The starting design is a 125-residue nanobody that sits against a response regulatory domain-containing protein from Xanthomonadaceae. Its three binding loops, CDR1 to CDR3, cover a patch formed by the target's two ends and a helix that runs into a loop.

Target sequence: MKPIRILLIEDNSTDAELIGFELEDAGIHCELVRVELRQELETALERHDWTLAICDSRLPGLGGEDAFALIRQTLPQLPVLFCTGGETDPESPLATTISQAHGHISKDCLSELVPAILKLRLF

Starting nanobody: QVQLVESGGGSVQAGGSLRLSCAASGRTSSLRVMAWFRQAPGKERENVAVIILKYGFTYYAESVKGRFTISRDNAKNTVYLQMNSLKPEDTAVYYCAAASLLGLNMDDPEDYDYWGQGTQVTVSS

Predicted complex (target, then binder):
């Protein structure tokens, strides 16, 4: 069985673990690779076998807008879901960026993660 | 251990309808996906429809979209395939399949852990 290859842009190890548990509980056979820094993201994007990316909006030294832009420039066909905590100012550039992504999940509602992935019709 | 038993196969004229049933028994709480496959004589087994049990999401082979519907009865651990507007090309043995994991290749028979015995569907012109 070939795994679903998920690039996770997330600097918080607890949040990454909770995302991993949500995928495992749903029975998703996946390779989950976490990156925390811009350099790690740039290296990860050299692979072309990613199924989707899951992106936090708040990373040290790498805003969600910049991460999204880098993904779009490098792998324009890679679907991106934002998985964020807290509220986003609806007039901010980040809110515009999130609206351009393939979906958005609140970290307070991780039960919505797998439905959002399934709606991308990657299977 | 899971056992799958198909029923509802038979003979029908083109344009007709049949409904297949697949009853699952045993450790069914571990299942995540169920599917229908079919195999015509001399051909490889091919996916027809998939249902992801927790969320009710469905997938269909292009050749059956709009004609076939996969559905589930949670109370009886039963999955159905409603086949409408049947064509001679739909003639095959139909198999129910199930798995505990979901990967990229839901149409690959090798990714399914459990199989029924098969039920014959014959569509005459």
């Amino acid at each position: 069985m070939k795994p679903i290859r998920i690039l996770l842009i997330e600097d918080n190890s607890t949040d990454a673990e909770l995302i991993g548990f949500e995928l495992e509980d749903a029975g998703i056979h996946c390779e989950l690779v976490r990156v925390e820094l811009r350099q790690e993201l740039e290296t990860a994007l050299e692979r072309h076998d990613w199924t989707l990316a899951i992106c936090d909006s708040r990373l040290p030294g790498l805003g969600g807008e910049d991460a999204f832009a880098l993904i779009r420039q490098t792998l324009p066909q890679l679907p991106v879901l934002f998985c964020t905590g807290g509220e986003t100012d609806p007039e901010s550039p980040l809110a515009t960026t999130i609206s351009q992504a393939h979906g958005h999940i609140s970290k307070d509602c991780l039960s919505e993660l797998v439905p959002a992935i399934l709606k991308l019709r990657l299977f | 251990q899971v056992q799958l038993v198909e029923s509802g196969g038979g003979s029908v004229q083109a344009g007709g309808s049949l409904r297949l049933s697949c009853a699952a028994s045993g450790r069914t709480s571990s299942l995540r996906v169920m599917a229908w496959f079919r195999q015509a004589p001399g051909k490889e087994r091919e996916n027809v429809a998939v249902i992801i049990l927790k969320y009710g999401f469905t997938y269909y082979a292009e050749s059956v979209k709009g004609r076939f519907t996969i559905s589930r009865d949670n109370a009886k651990n039963t999955v159905y395939l409603q086949m409408n507007s049947l064509k001679p090309e739909d003639t095959a043995v139909y198999y129910c399949a199930a798995a505990s994991l979901l990967g990229l290749n839901m149409d690959d028979p090798e990714d399914y852990d459990y199989w029924g015995q098969g039920t014959q569907v014959t569509v005459s012109s």

In CDR1, Arg32 reaches the target's Asp25, Ala26 and Gly27. In CDR2, Lys54 forms a salt bridge with target Asp25, while Tyr55 and Phe57 rest on the helix carrying target Pro115 and Leu118. CDR3 makes backbone hydrogen bonds from Leu102 to target Gly27 and His29, and from Leu104 to target Lys2. All structures and binding effects described here are computed, and none has been measured. Each step makes one or more swaps in the template, meaning the best nanobody so far.

What happens when R32H puts a histidine in CDR1?

Result: Predicted affinity is about the same, and the template stays. The histidine still lies against target Ala26 and Gly27 but lacks arginine's hydrogen bond to the Asp25 backbone, which suggests that this bond adds little.

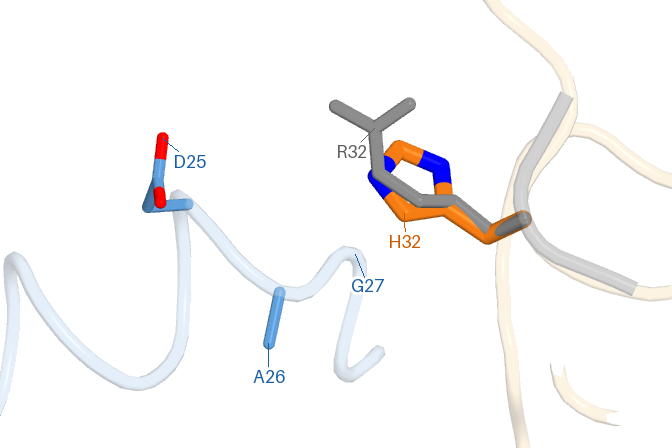
R32H beside target Asp25, Ala26 and Gly27, with the old side chain in gray, the new one in orange and target residues in blue. Dashes in these pictures mark polar contacts in a single prediction; the text goes by what most predictions agree on, which may be fewer bonds.

Does it matter if D111N removes a negative charge from CDR3?

Result: The score hardly moves, so the swap is not kept. Asparagine is close to aspartate in shape and touches target Met1 just as it did. The charge seems unimportant here.

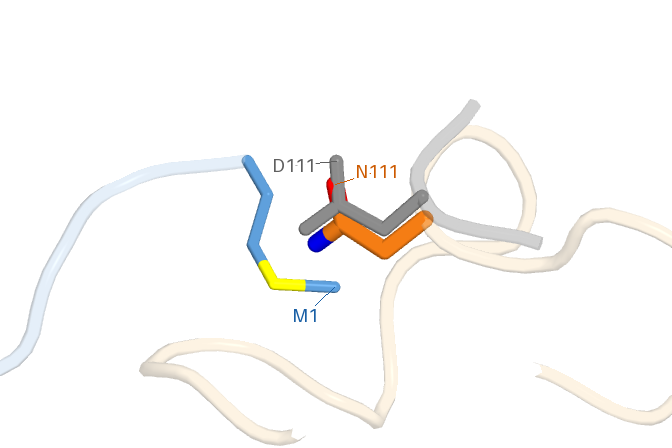
D111N next to target Met1.

How does a small polar residue fare in CDR1, with R32S?

Result: It is roughly level with the template, which keeps Arg32. Serine loses the bond to target Asp25 and only grazes Ala26 and Gly27, while the binder's Leu101 picks up target His29. Position 32 appears tolerant of smaller side chains.

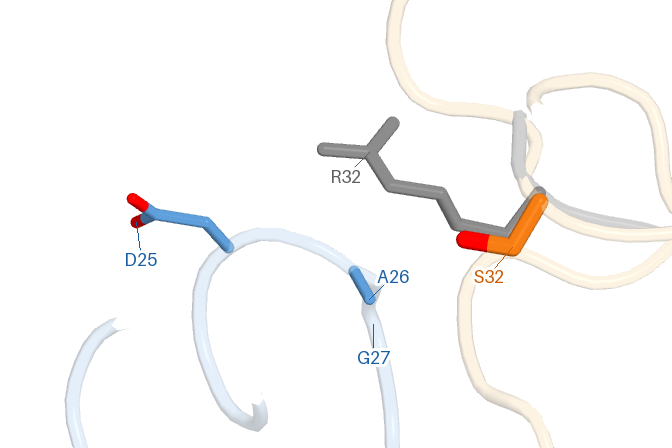
R32S with target Asp25, Ala26 and Gly27.

What if L101G strips a side chain from CDR3?

Result: Predicted affinity decreases, and Leu101 stays. Leucine covered target Met1 and Gly27, which glycine scarcely reaches. The neighboring backbone bonds also change: binder Leu102 lets go of target His29, and binder Leu104 trades target Lys2 for Phe123. The leucine may both supply a nonpolar surface and steady the loop.

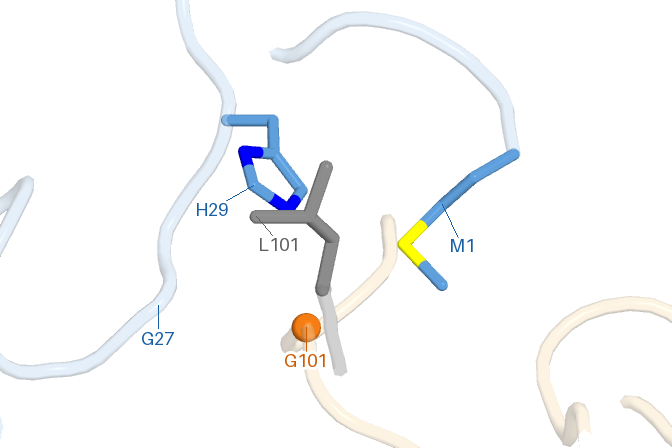
L101G near target Met1, Gly27 and His29.

Further along CDR3, what does trimming a leucine with L104A do?

Result: The variant is superior by the score and becomes the template. Alanine keeps the backbone bond to target Lys2 and now also nestles against that residue, while binder Tyr59 gains contact with target Arg121. A smaller side chain probably lets the loop settle closer.

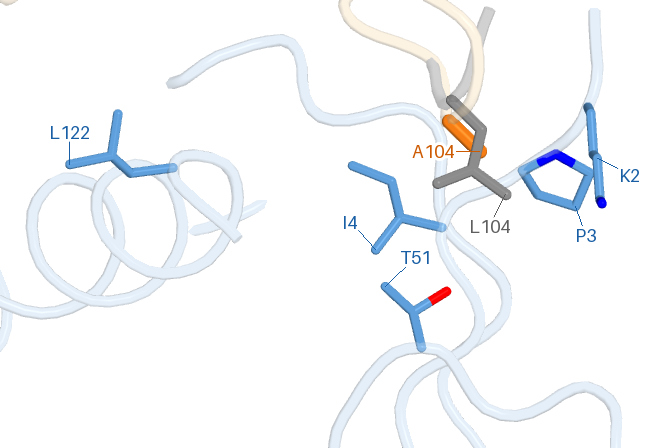
L104A among target Lys2, Pro3, Ile4, Thr51 and Leu122.

What comes of I52K+L102T+G103R, which brings polar and charged groups into CDR2 and CDR3?

Result: Predicted affinity decreases sharply, and the swaps are dropped. In the template, Ile52 touches target Leu118, Leu102 lies on target Ile28, and Gly103 skims the target's N-terminus. The variant cannot be placed on the target with confidence, so its contacts are unknown. Lost nonpolar packing or crowding could be responsible, but no single swap can be blamed.

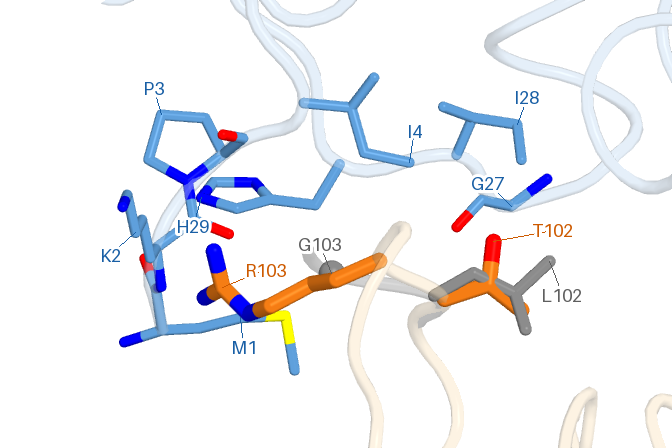
L102T and G103R, laid onto the earlier design's pose, with target Met1 to Ile4 and Gly27 to His29.

How does a large aromatic ring do in CDR3, with L101W?

Result: It is inferior by the score, so leucine remains. Tryptophan keeps target Met1 and Gly27 and adds Ile28 and His29, so the contacts do not explain the loss. With glycine also behind, this position seems to prefer a medium-sized side chain.

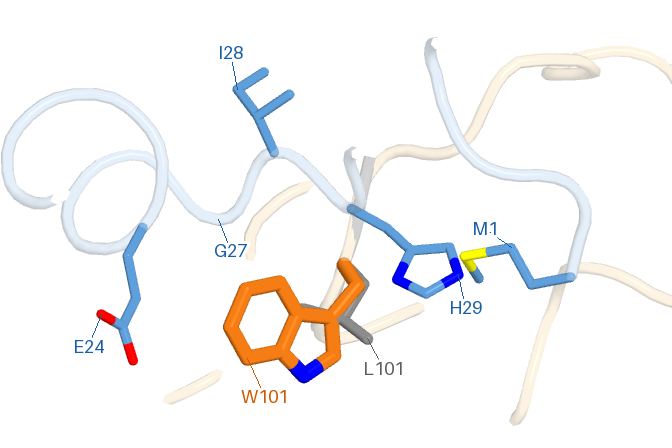
L101W with target Met1, Glu24, Gly27, Ile28 and His29.

What if all three loops change at once, through R32Y+Y59F+L101A?

Result: A large decrease in predicted affinity leaves the template as it was. Tyr32 touches target Ala26 and Gly27 much as arginine did. Phe59 keeps target Arg121 but has no hydroxyl to bond with the Leu118 backbone, and Ala101 holds target Met1 while losing Gly27. Either loss could matter, though this step cannot separate them.

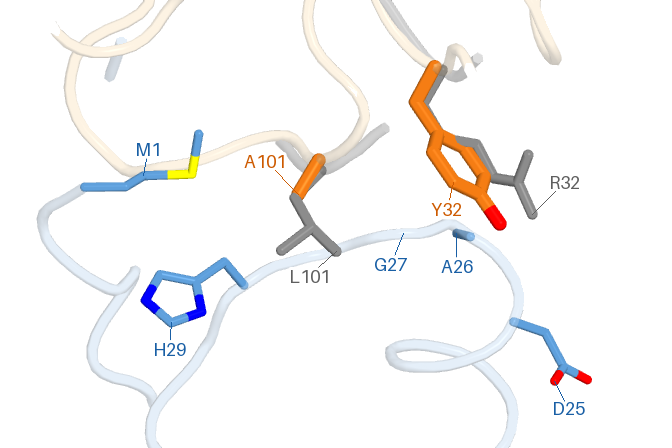
R32Y and L101A near target Met1, Asp25, Ala26, Gly27 and His29.

What is the effect of F57L, an aromatic-to-aliphatic swap in CDR2?

Result: The two designs are about even, and the template keeps Phe57. Leucine meets the same target residues, Pro115, Leu118 and Lys119, so this stretch of helix apparently accepts a nonpolar partner without a ring.

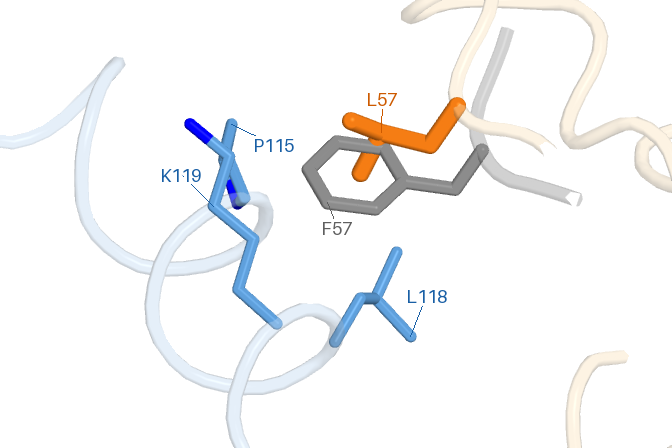
F57L against target Pro115, Leu118 and Lys119.

Does moving a side-chain branch in CDR3, with L102I, make a difference?

Result: Predicted affinity increases, and Ile102 joins Ala104 in the template. Both isomers bond to the backbone of target Gly27 and His29 and lean on Ile28, so the contacts offer no explanation. Isoleucine branches nearer the backbone and favors extended conformations, which may suit this strand-like pairing.

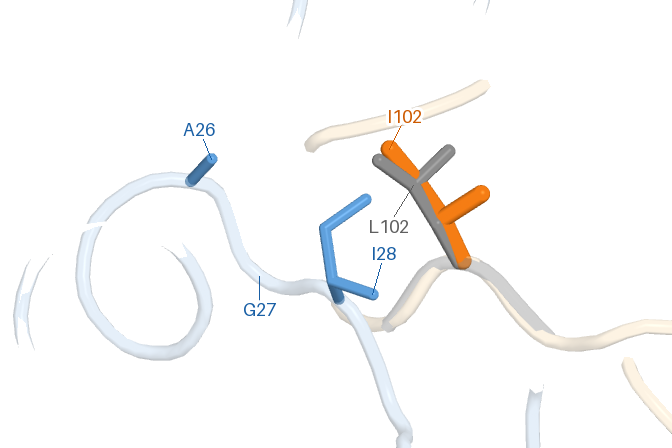
L102I beside target Ala26, Gly27 and Ile28.

And if D111Y replaces a CDR3 acid with an aromatic residue?

Result: By the score this is inferior, and it is set aside. Tyrosine still touches target Met1. Elsewhere binder Arg32 gains a bond to the backbone of target Ala26, and binder Val50 and Tyr59 reach target Phe123. These gains leave the decline unexplained, although the tolerance for asparagine suggests that bulk is the problem.

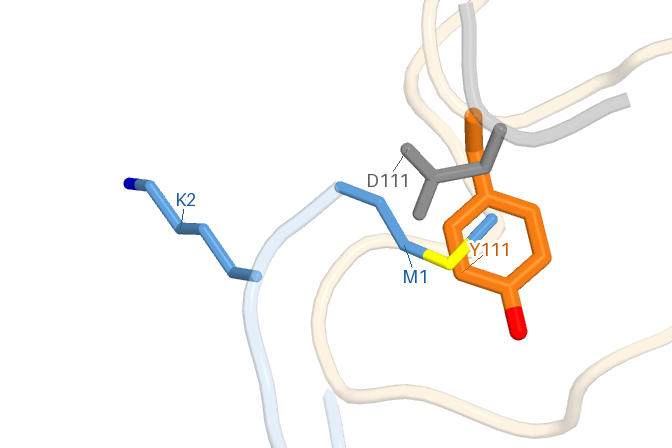
D111Y with target Met1 and Lys2.

What does G103K, a long charged side chain in CDR3, do on its own?

Result: Predicted affinity decreases steeply, so Gly103 stays. Glycine lightly brushed target Met1, Lys2, Ile4, His29 and Phe123. Lysine settles on His29, and binder Tyr55 gains target Ala26, but binder Leu101 loses target Met1 and Ala104 loses both its bond and its packing with target Lys2. There is probably too little room for lysine unless the loop shifts.

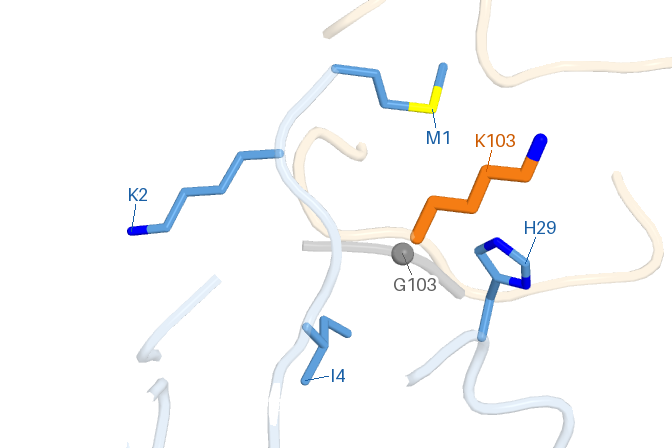
G103K among target Met1, Lys2, Ile4 and His29.

How does R32K+Y55T+Y59Q play out across CDR1 and CDR2?

Result: The combination is far inferior by the score and is discarded. Lys32 adds contacts with target Asp25 and Ala26. However, Tyr55 covered target Val114, Pro115 and Leu118, whereas threonine only grazes Pro115. Gln59 touches target Phe123 but gives up Arg121 and the bond to Leu118. Removing both rings from this surface is the likeliest cause, although neither swap is tested alone.

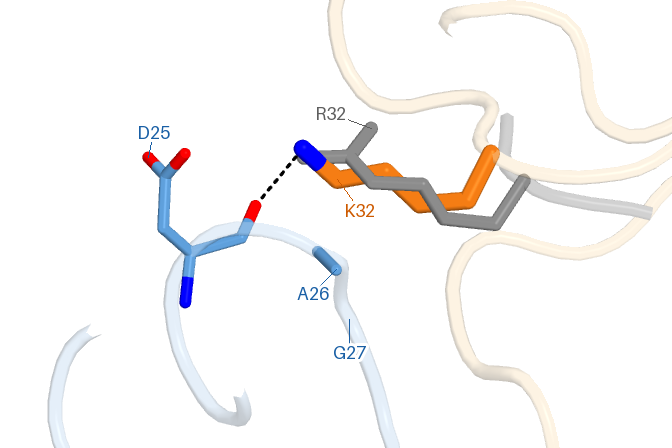
R32K beside target Asp25, Ala26 and Gly27.

What follows when G103N+A104L+N105D rewrites three consecutive CDR3 residues?

Result: The template stands, as predicted affinity decreases greatly. Asn103 takes up contact with target Met1, which binder Leu101 loses. Leu104 retains target Ile4, but neither it nor Asp105 holds target Lys2 as its predecessor did. The resemblance to G103K suggests another displaced loop, to which all three swaps may contribute.

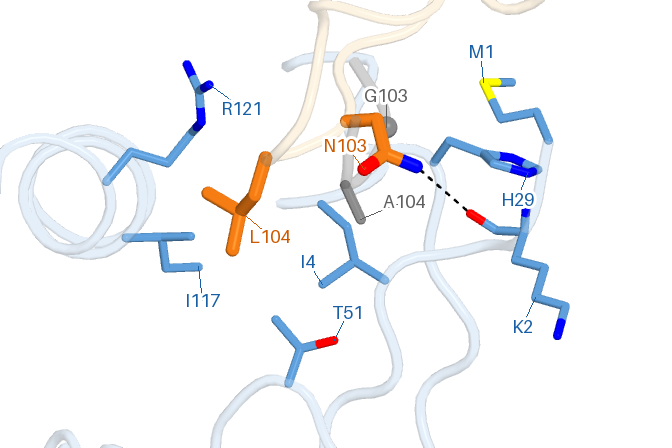
A104L and G103N, with the old binder laid onto the new pose, near target Met1, Lys2, Ile4 and His29.

What about K54R+F57I+D111N, two swaps in CDR2 and one in CDR3?

Result: This design is superior by the score, and all three swaps enter the template. Lys54 had no stable contact by this stage, whereas arginine lies along target Asp25, forming a salt bridge and a hydrogen bond to its backbone. Ile57 keeps phenylalanine's partners, and Asn111 adds a bond to the backbone of target Met1. Binder Val50 and Tyr59 also gain target Phe123, and Arg32 bonds to target Ala26. Arginine's broad, charged tip suits an aspartate and may drive the gain, but its share is not isolated.

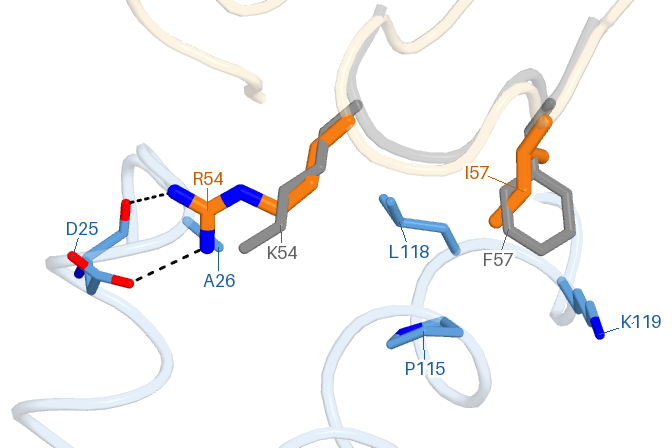
F57I and K54R with target Asp25, Ala26, Pro115, Leu118 and Lys119.

Where does I102L+N105D+D107P, all within CDR3, take the design?

Result: Predicted affinity decreases, and the template is unchanged. Leu102 keeps isoleucine's contacts and Pro107 still meets target Phe123, but Asp105 nearly loses target Lys2. Binder Val50 leaves target Phe123, and Asn111 loses its bond to target Met1. Undoing the favorable L102I swap plausibly accounts for part of the decline.

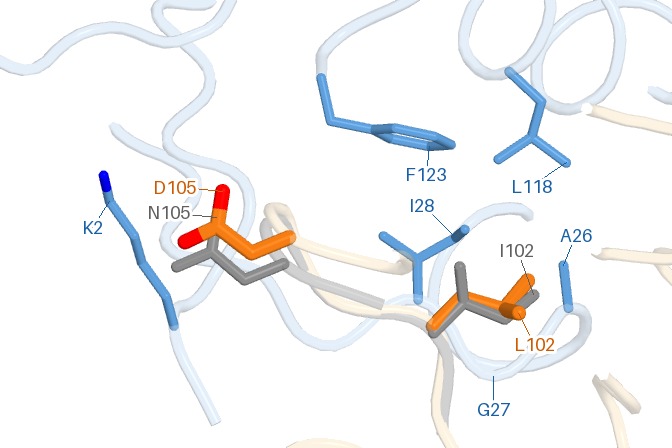
I102L and N105D near target Lys2, Ala26, Gly27, Ile28, Leu118 and Phe123.

What happens when I57W+Y59A+I102M redistributes bulk in CDR2 and CDR3?

Result: The variant is inferior by a wide margin and is not kept. Trp57 bonds to the backbone of target Leu118 but loses Pro115 and Lys119. Ala59 gives up tyrosine's hold on target Leu118 and Phe123. Met102 keeps its backbone bonds while moving from target Ile28 to Phe123. Binder Arg32, Val50 and Asn105 lose contacts too, so the cost may be spread across the interface.

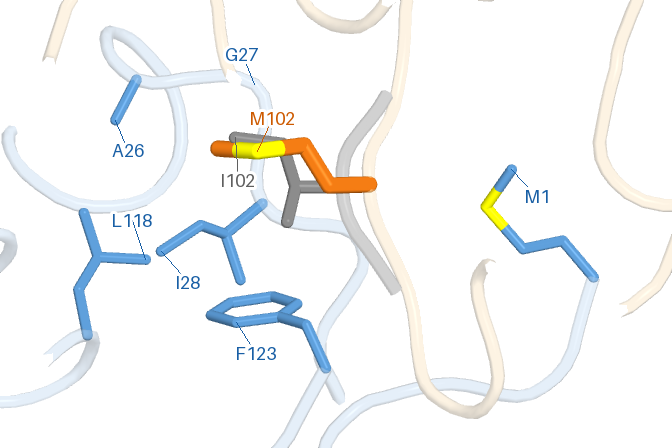
I102M among target Met1, Ala26, Gly27, Ile28, Leu118 and Phe123.

The best design overall carries K54R+F57I+L102I+L104A+D111N. It is far superior to the start by the score, and its interface is modelled with confidence.

Final nanobody: QVQLVESGGGSVQAGGSLRLSCAASGRTSSLRVMAWFRQAPGKERENVAVIILRYGITYYAESVKGRFTISRDNAKNTVYLQMNSLKPEDTAVYYCAAASLIGANMDDPENYDYWGQGTQVTVSS

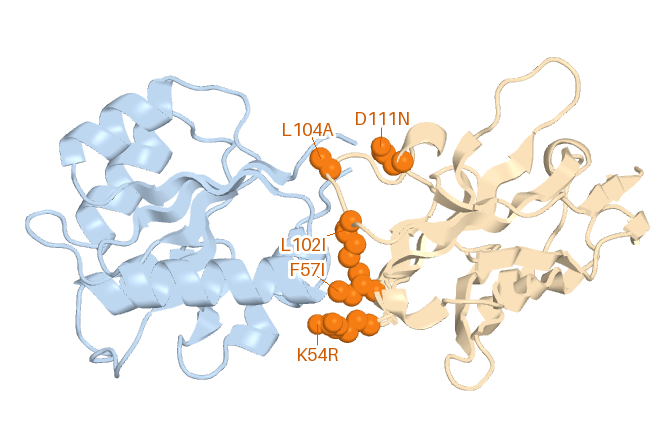
The whole final complex, with the target in pale blue, the binder in pale orange and side chains that differ from the start as orange spheres.

For this target, the predictions favor a close-fitting CDR3 whose backbone pairs with target Lys2, Gly27 and His29. That means a medium nonpolar leucine at binder position 101, isoleucine at 102 against target Ile28, glycine at 103 and a small alanine at 104. Asparagines at 105 and 111 complete the fit along the target's N-terminus.

In CDR2, the predictions favor tyrosines at 55 and 59 and a moderate nonpolar residue at 57 around target Leu118, with arginine at 54 facing target Asp25, although most of that evidence comes from combined swaps. Binder position 32 is more forgiving. The changes to avoid are adding a long side chain at 103, making 101 tiny or very large, putting bulk at 104 or 111, and probably removing the CDR2 tyrosines. Extra contacts alone do not ensure higher predicted affinity, and every variant that loses the backbone bond to target Lys2 is inferior by the score.